Recognition of a Lacal_2735 family protein by an antibody Fv

The surface that this antibody covers on its target, a bacterial Lacal_2735 family protein, consists of two helical stretches and the short loop between them. It presents a mixture of nonpolar side chains, charged groups and exposed backbone. All structures and outcomes described here come from a model that predicts structure, and none has been tested by experiment.

Target sequence: MFGWLRRNPKKKLELQYAQKLEAARDAQRNGDIQSFATLTSEAEEILKELDRLAEAAQDDCGQA

Starting design: VH: QITLKESGPTLVKPTQTLTLTCSFSGFSLSTRGVTVGWIRQPPGKALEWLALIGSNAGKNHTTSLKTRLTISKDTSKNQVVLTMTNMDPVDTATYYCARITVSYLSLFYYVDIWGQGTTVTVSS VL: ELVLTQPPSVSAAPGQKVTISCSGSSSMWRRTAVSWYQQLPGTAPKLLIYDNNKRPSGIPDRFSGSKSGTSATLGITGLQTGDEADYYCGTGRHSSGGLVFGGGTELTVL

Antibody residues are marked HC for the heavy chain or LC for the light chain, and unmarked residues belong to the target. Numbering runs sequentially along each chain and follows no antibody scheme.

In the starting design, the third HC loop lies against Leu21, Ala24, Arg25 and Gln28 of the first helix and Phe36 of the second. The first and second HC loops meet the region around the turn, from Gln28 to Ile33. The LC follows the second helix from Ala37 to Asp51. This design is the initial running best, and each new design is made from the running best and compared with it.

The first design carries LC Arg31Gly, and the modelled interface deteriorates sharply. The arginine rests against Leu47 and forms a salt bridge with Asp51, whereas the glycine variant cannot be placed reliably on the target. Arginine offers both a hydrocarbon stem and a charged tip, a good match for a leucine beside an aspartate, and losing both probably explains the result. The change is dropped.

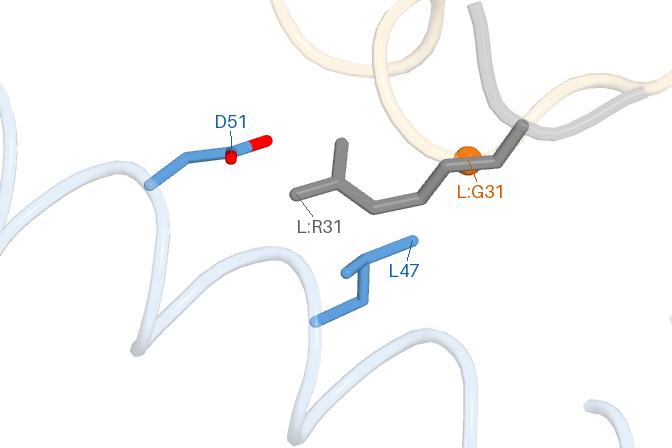
LC Arg31Gly beside Leu47 and Asp51, with the old side chain in gray, the new residue in orange and the target's residues in blue. Each close-up shows one of several predicted models, with close polar atoms joined by dashes; the text follows the consensus of the predictions, so the two can differ.

With HC Thr31Asp, the modelled interface improves, and this design becomes the running best. Neither threonine nor aspartate makes a lasting contact with the target from this position in the first HC loop, so the contacts do not explain the gain. A longer-range attraction to the target's Arg25 and Arg29 is one possibility.

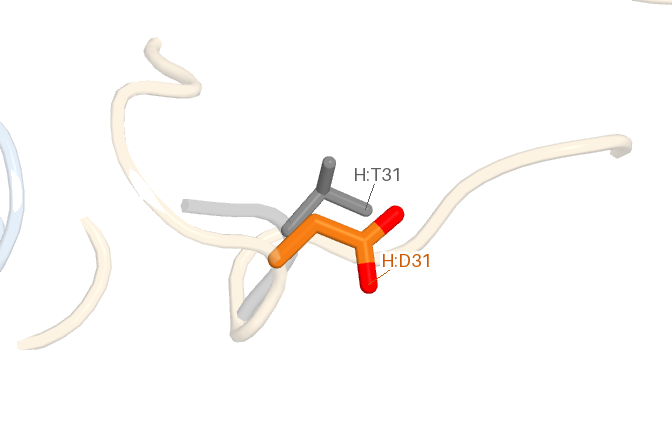
HC Thr31Asp, with no target residue near enough to be drawn.

Next door, HC Arg32Gln makes the modelled interface deteriorate and is set aside. Both side chains lie against Arg29. Removing a positive charge from beside another might be expected to help, but the flat ends of arginines can stack despite their like charges, and the shorter glutamine may be a poorer partner.

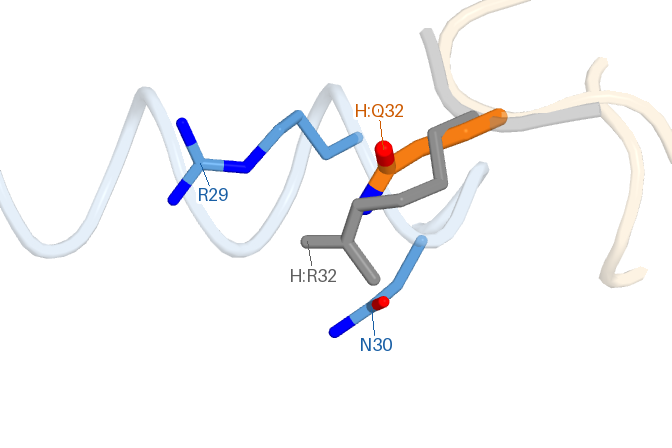
HC Arg32Gln with the target's Arg29 and Asn30.

HC Gly33Ile brings a large deterioration in the modelled interface. The glycine backbone hydrogen-bonds to Gln28 and to the backbone of Arg29, while isoleucine leaves the model with no dependable arrangement of the complex. Such bonds require a close approach, which a branched side chain probably obstructs. Glycine stays.

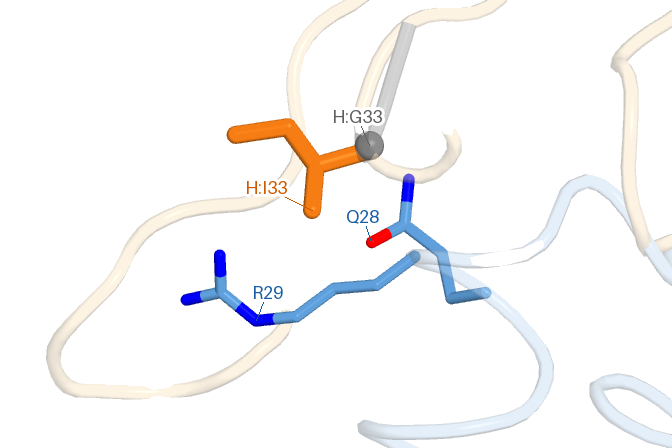
HC Gly33Ile laid onto the earlier design's pose, with Gln28 and Arg29.

When HC Tyr109Phe is made in the third HC loop, the modelled interface deteriorates, so tyrosine is retained. Either ring sits against Phe36, and the contacts give no clear reason for the difference. The tyrosine hydroxyl may help to position the loop or suit a partly exposed site.

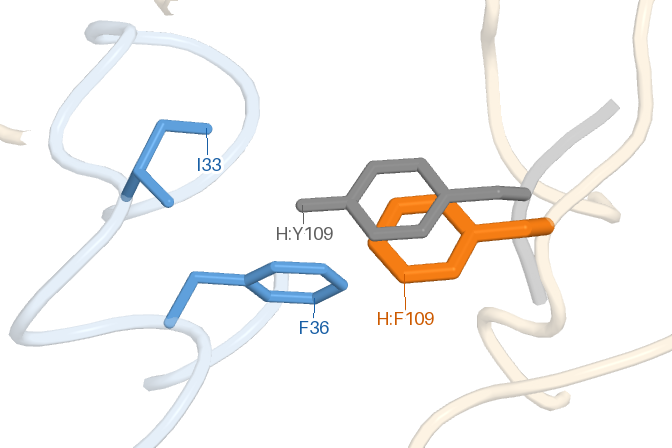
HC Tyr109Phe with the target's Ile33 and Phe36.

The next design combines HC Arg32Gly with LC His94Phe, and its modelled interface deteriorates. In the running best, the arginine touches Arg29 and the histidine touches Ala37; after the changes, the antibody's placement is uncertain. The result agrees with the earlier preference for HC Arg32, but the effects of the two changes cannot be separated. Neither is kept.

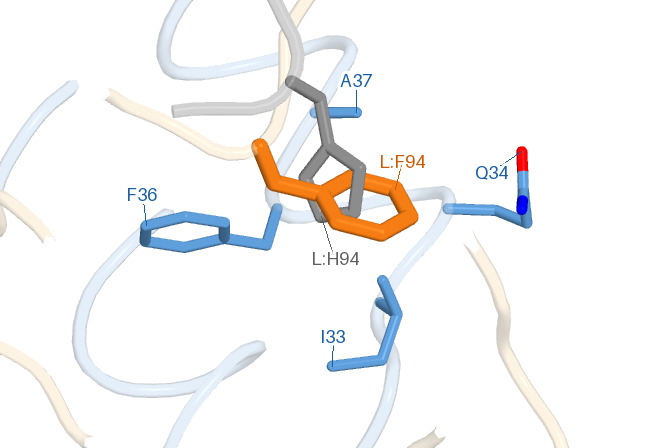
LC His94Phe with the target's Ile33, Gln34, Phe36 and Ala37.

LC Ser95Thr leaves the modelled interface essentially unchanged. Serine, in the third LC loop, hydrogen-bonds to Glu44. Threonine preserves that bond and also leans against Ser41 and Glu44, which suggests that its extra methyl group fits but adds little. The running best keeps serine.

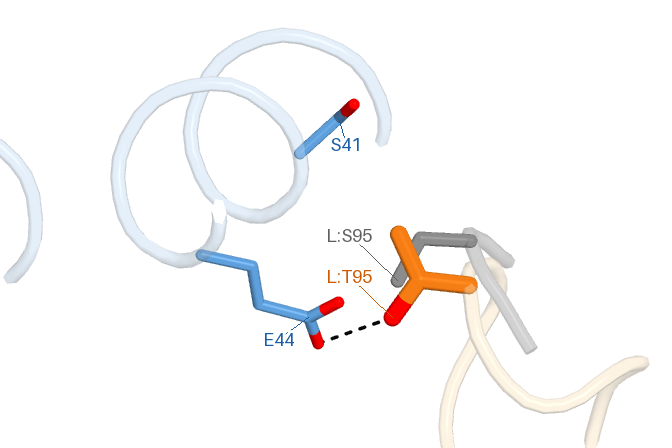
LC Ser95Thr with the target's Ser41 and Glu44.

With HC Gly33Trp and LC Met28Val together, the modelled interface deteriorates severely, and both are discarded. Beforehand, the glycine bonds through its backbone to Gln28 and Arg29, and the methionine lies along Glu44 and Leu47. Afterward, no convincing complex emerges. Tryptophan may crowd the first helix, as isoleucine seems to, although the shorter reach of valine could also contribute.

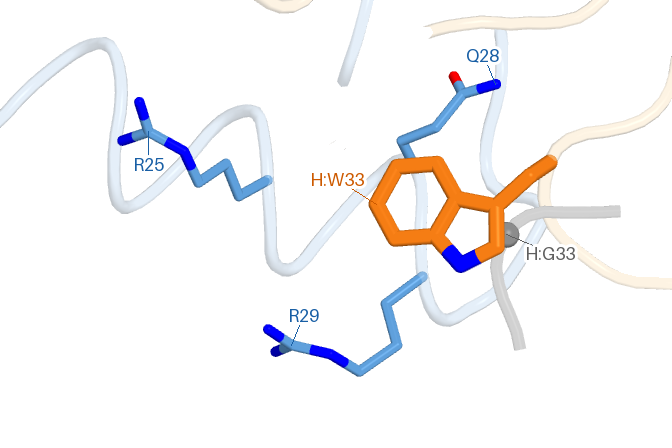
HC Gly33Trp with the target's Arg25, Gln28 and Arg29.

In the second HC loop, HC Ser55Asp causes the modelled interface to deteriorate steeply. Serine only grazes Asn30 and Gly31 in the running best, yet the aspartate variant has no well-defined position on the target. So light a contact hardly accounts for the loss, though a carboxylate might be repelled by backbone carbonyls at the end of the helix. Serine remains.

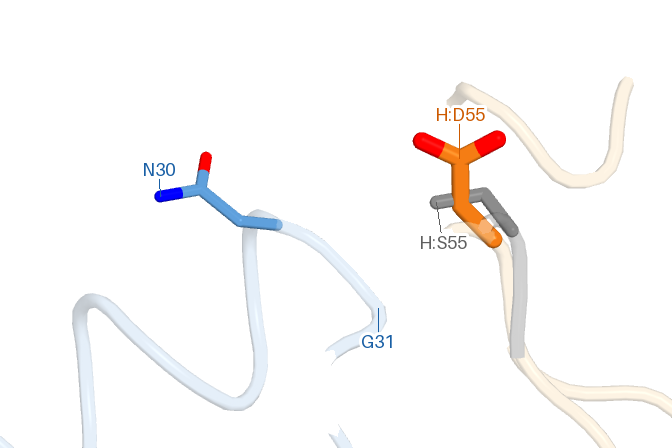
HC Ser55Asp laid onto the earlier design's pose, with Asn30 and Gly31.

Another design carries HC Gly33His alone. The modelled interface deteriorates greatly, and the running best stands. The glycine's backbone bonds to Gln28 and Arg29 give way to a complex that cannot be modelled with confidence. Since polar histidine fares like nonpolar isoleucine, the likely requirement is small size, or a backbone shape that glycine adopts most easily.

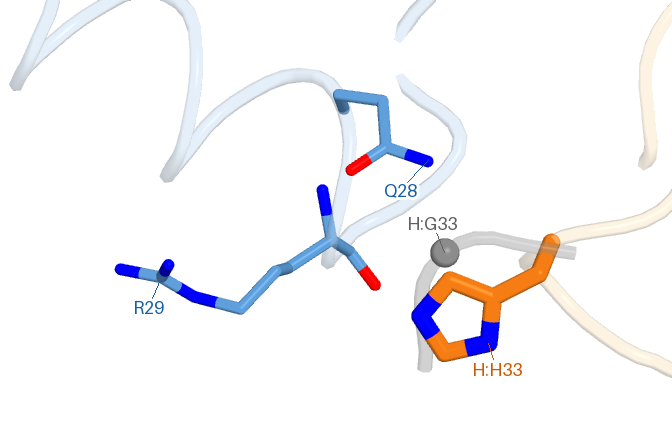
HC Gly33His with the target's Gln28 and Arg29.

HC Leu105Pro, in the third HC loop, improves the modelled interface and is carried forward. The leucine backbone hydrogen-bonds to Arg25, whereas proline merely brushes Leu21. The backbone bond from HC Tyr104 to Arg25 also disappears, as does the salt bridge between LC Arg93 and Glu44. These losses do not explain an improvement. Proline restricts backbone rotation, and it may hold the loop in a shape that suits the helices.

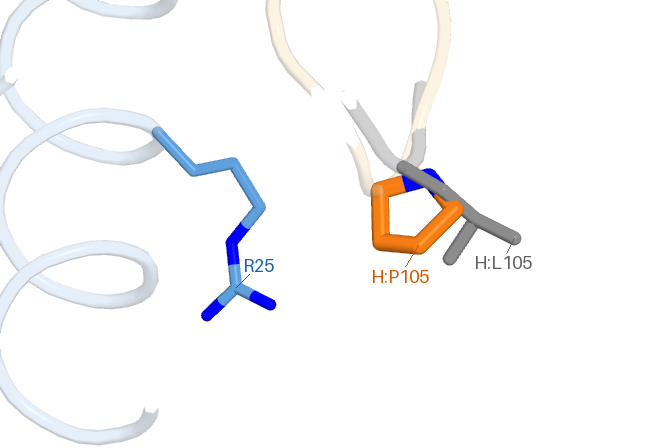
HC Leu105Pro with the target's Arg25.

In the same loop, HC Val102Leu makes the modelled interface deteriorate sharply. Leucine meets Gln28 and Phe36 just as valine does, and HC Tyr104 even gains a hydrogen bond to Arg29. The contacts alone do not account for the loss, but the site may be too snug for a longer, differently branched side chain. Valine is kept.

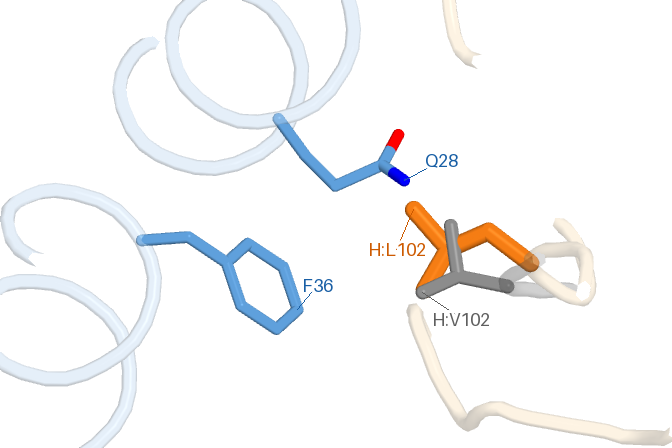
HC Val102Leu with the target's Gln28 and Phe36.

Pairing HC Asn60Ile with LC Arg93Glu improves the modelled interface, and both changes enter the running best. Asparagine only skims Ile33, whereas isoleucine settles against it in a nonpolar contact. Nearby, HC Ser55 gains a hydrogen bond from backbone to backbone with Gly31, while HC Leu52 leaves Ile33 and HC Asn56 loses its bond to the Asn30 backbone. At LC position 93, neither the arginine at this stage nor the glutamate holds a contact with the target. The rearrangement around Ile33 is a plausible cause, but neither change is tested alone.

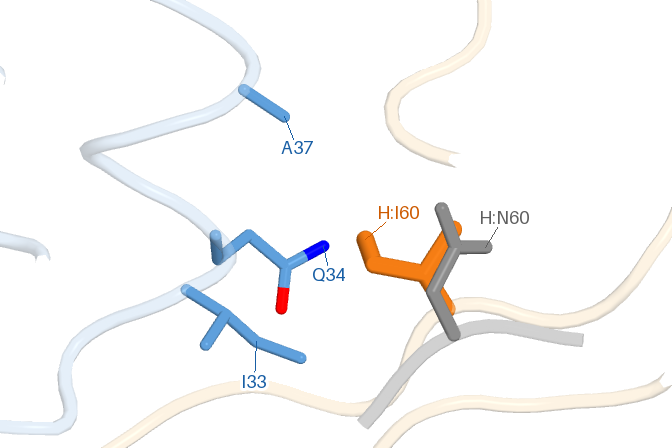
HC Asn60Ile with the target's Ile33, Gln34 and Ala37.

HC Ser55Gly and HC Val102Asp come next, and the modelled interface deteriorates by a wide margin. The glycine loses the serine's backbone bond to Gly31. The aspartate still touches Gln28 and forms a salt bridge with Arg29, but gives up Phe36. New contacts join HC Thr35 to Ile33, HC Lys59 to Gln34 and HC Tyr109 to Gln28, while backbone bonds vanish from HC Gly33 to Gln28 and from HC Ala57 to Gly31 and Ile33. The gains apparently cannot make up for the lost nonpolar contact and backbone pairing. Either change could be responsible, and neither is retained.

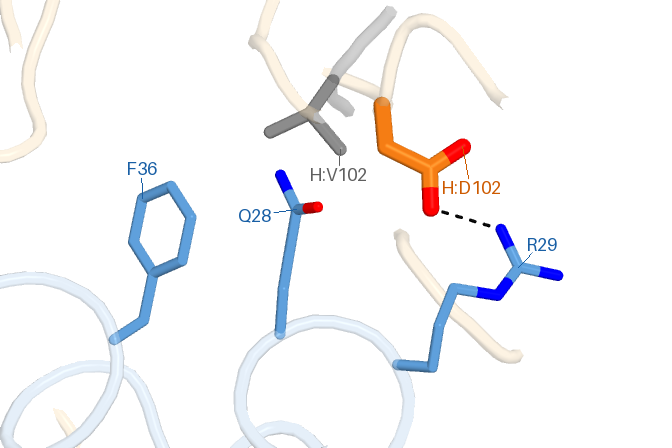
HC Val102Asp with the target's Gln28, Arg29 and Phe36.

A design with HC Val34Ala and HC Leu107Gly shows a severe deterioration of the modelled interface and is not carried forward. The valine makes only glancing contact with Gln28, but the leucine nestles among Leu21, Ala24, Arg25 and Phe36, spanning both helices. With both shortened, the model finds no reliable fit. Emptying the leucine's site is the likelier cause, although the valine may matter for the shape of its own loop.

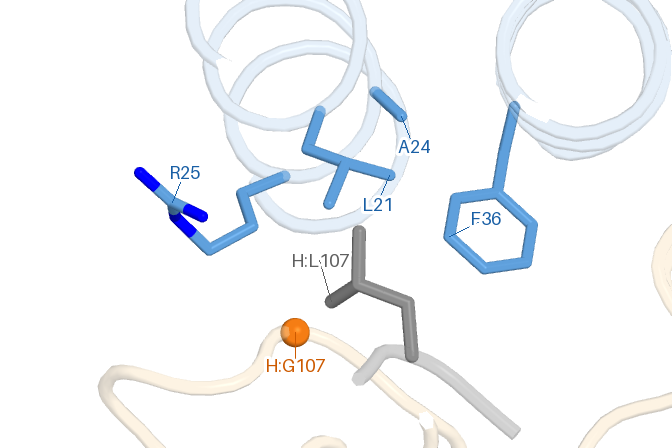
HC Leu107Gly with the target's Leu21, Ala24, Arg25 and Phe36.

The best design overall carries HC Thr31Asp, HC Asn60Ile, HC Leu105Pro and LC Arg93Glu. Its modelled interface is greatly improved over that of the starting design and is predicted with confidence.

Final design: VH: QITLKESGPTLVKPTQTLTLTCSFSGFSLSDRGVTVGWIRQPPGKALEWLALIGSNAGKIHTTSLKTRLTISKDTSKNQVVLTMTNMDPVDTATYYCARITVSYPSLFYYVDIWGQGTTVTVSS VL: ELVLTQPPSVSAAPGQKVTISCSGSSSMWRRTAVSWYQQLPGTAPKLLIYDNNKRPSGIPDRFSGSKSGTSATLGITGLQTGDEADYYCGTGEHSSGGLVFGGGTELTVL

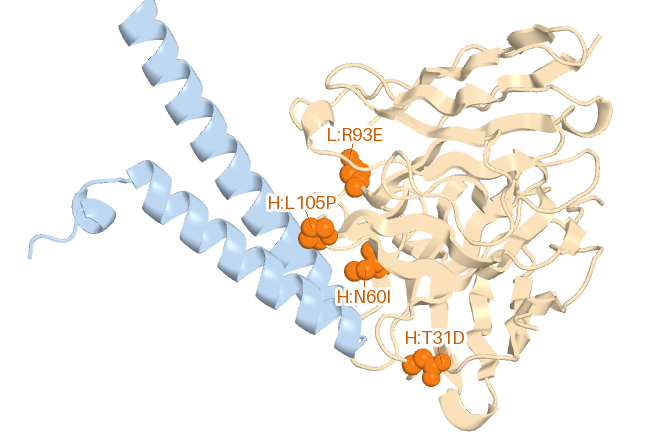
The whole final complex, with the target in pale blue, the antibody in pale orange and the side chains that differ from the start as orange spheres.

Against this target, the predictions favor close backbone pairing around the turn and well-fitted nonpolar contact across the helices. HC Gly33 bonds to Gln28 and Arg29, and the backbone from HC Ser55 to HC Ala57 pairs with Gly31 and Ile33. HC Leu107 occupies the patch between Leu21 and Phe36, supported by HC Tyr104 at Arg25 and HC Ile60 at Ile33. Beside Phe36, compact valine is preferred at HC position 102, and tyrosine over phenylalanine at HC position 109.

Along the second helix, the predictions favor long side chains, with LC Met28 lying across Glu44, Leu47 and Lys48, and LC Arg30 and LC Arg31 supplying positive charge to Asp51. Serine and threonine serve about equally at LC position 95. HC Arg32 is preferred despite its like-charged neighbor Arg29, and HC Asp31 and HC Pro105 help with little or no direct contact. The changes to avoid, according to the predictions, are added bulk at HC positions 33 and 102, aspartate at HC position 55 and probably at 102, and removal of the side chain of LC Arg31 or, most likely, HC Leu107.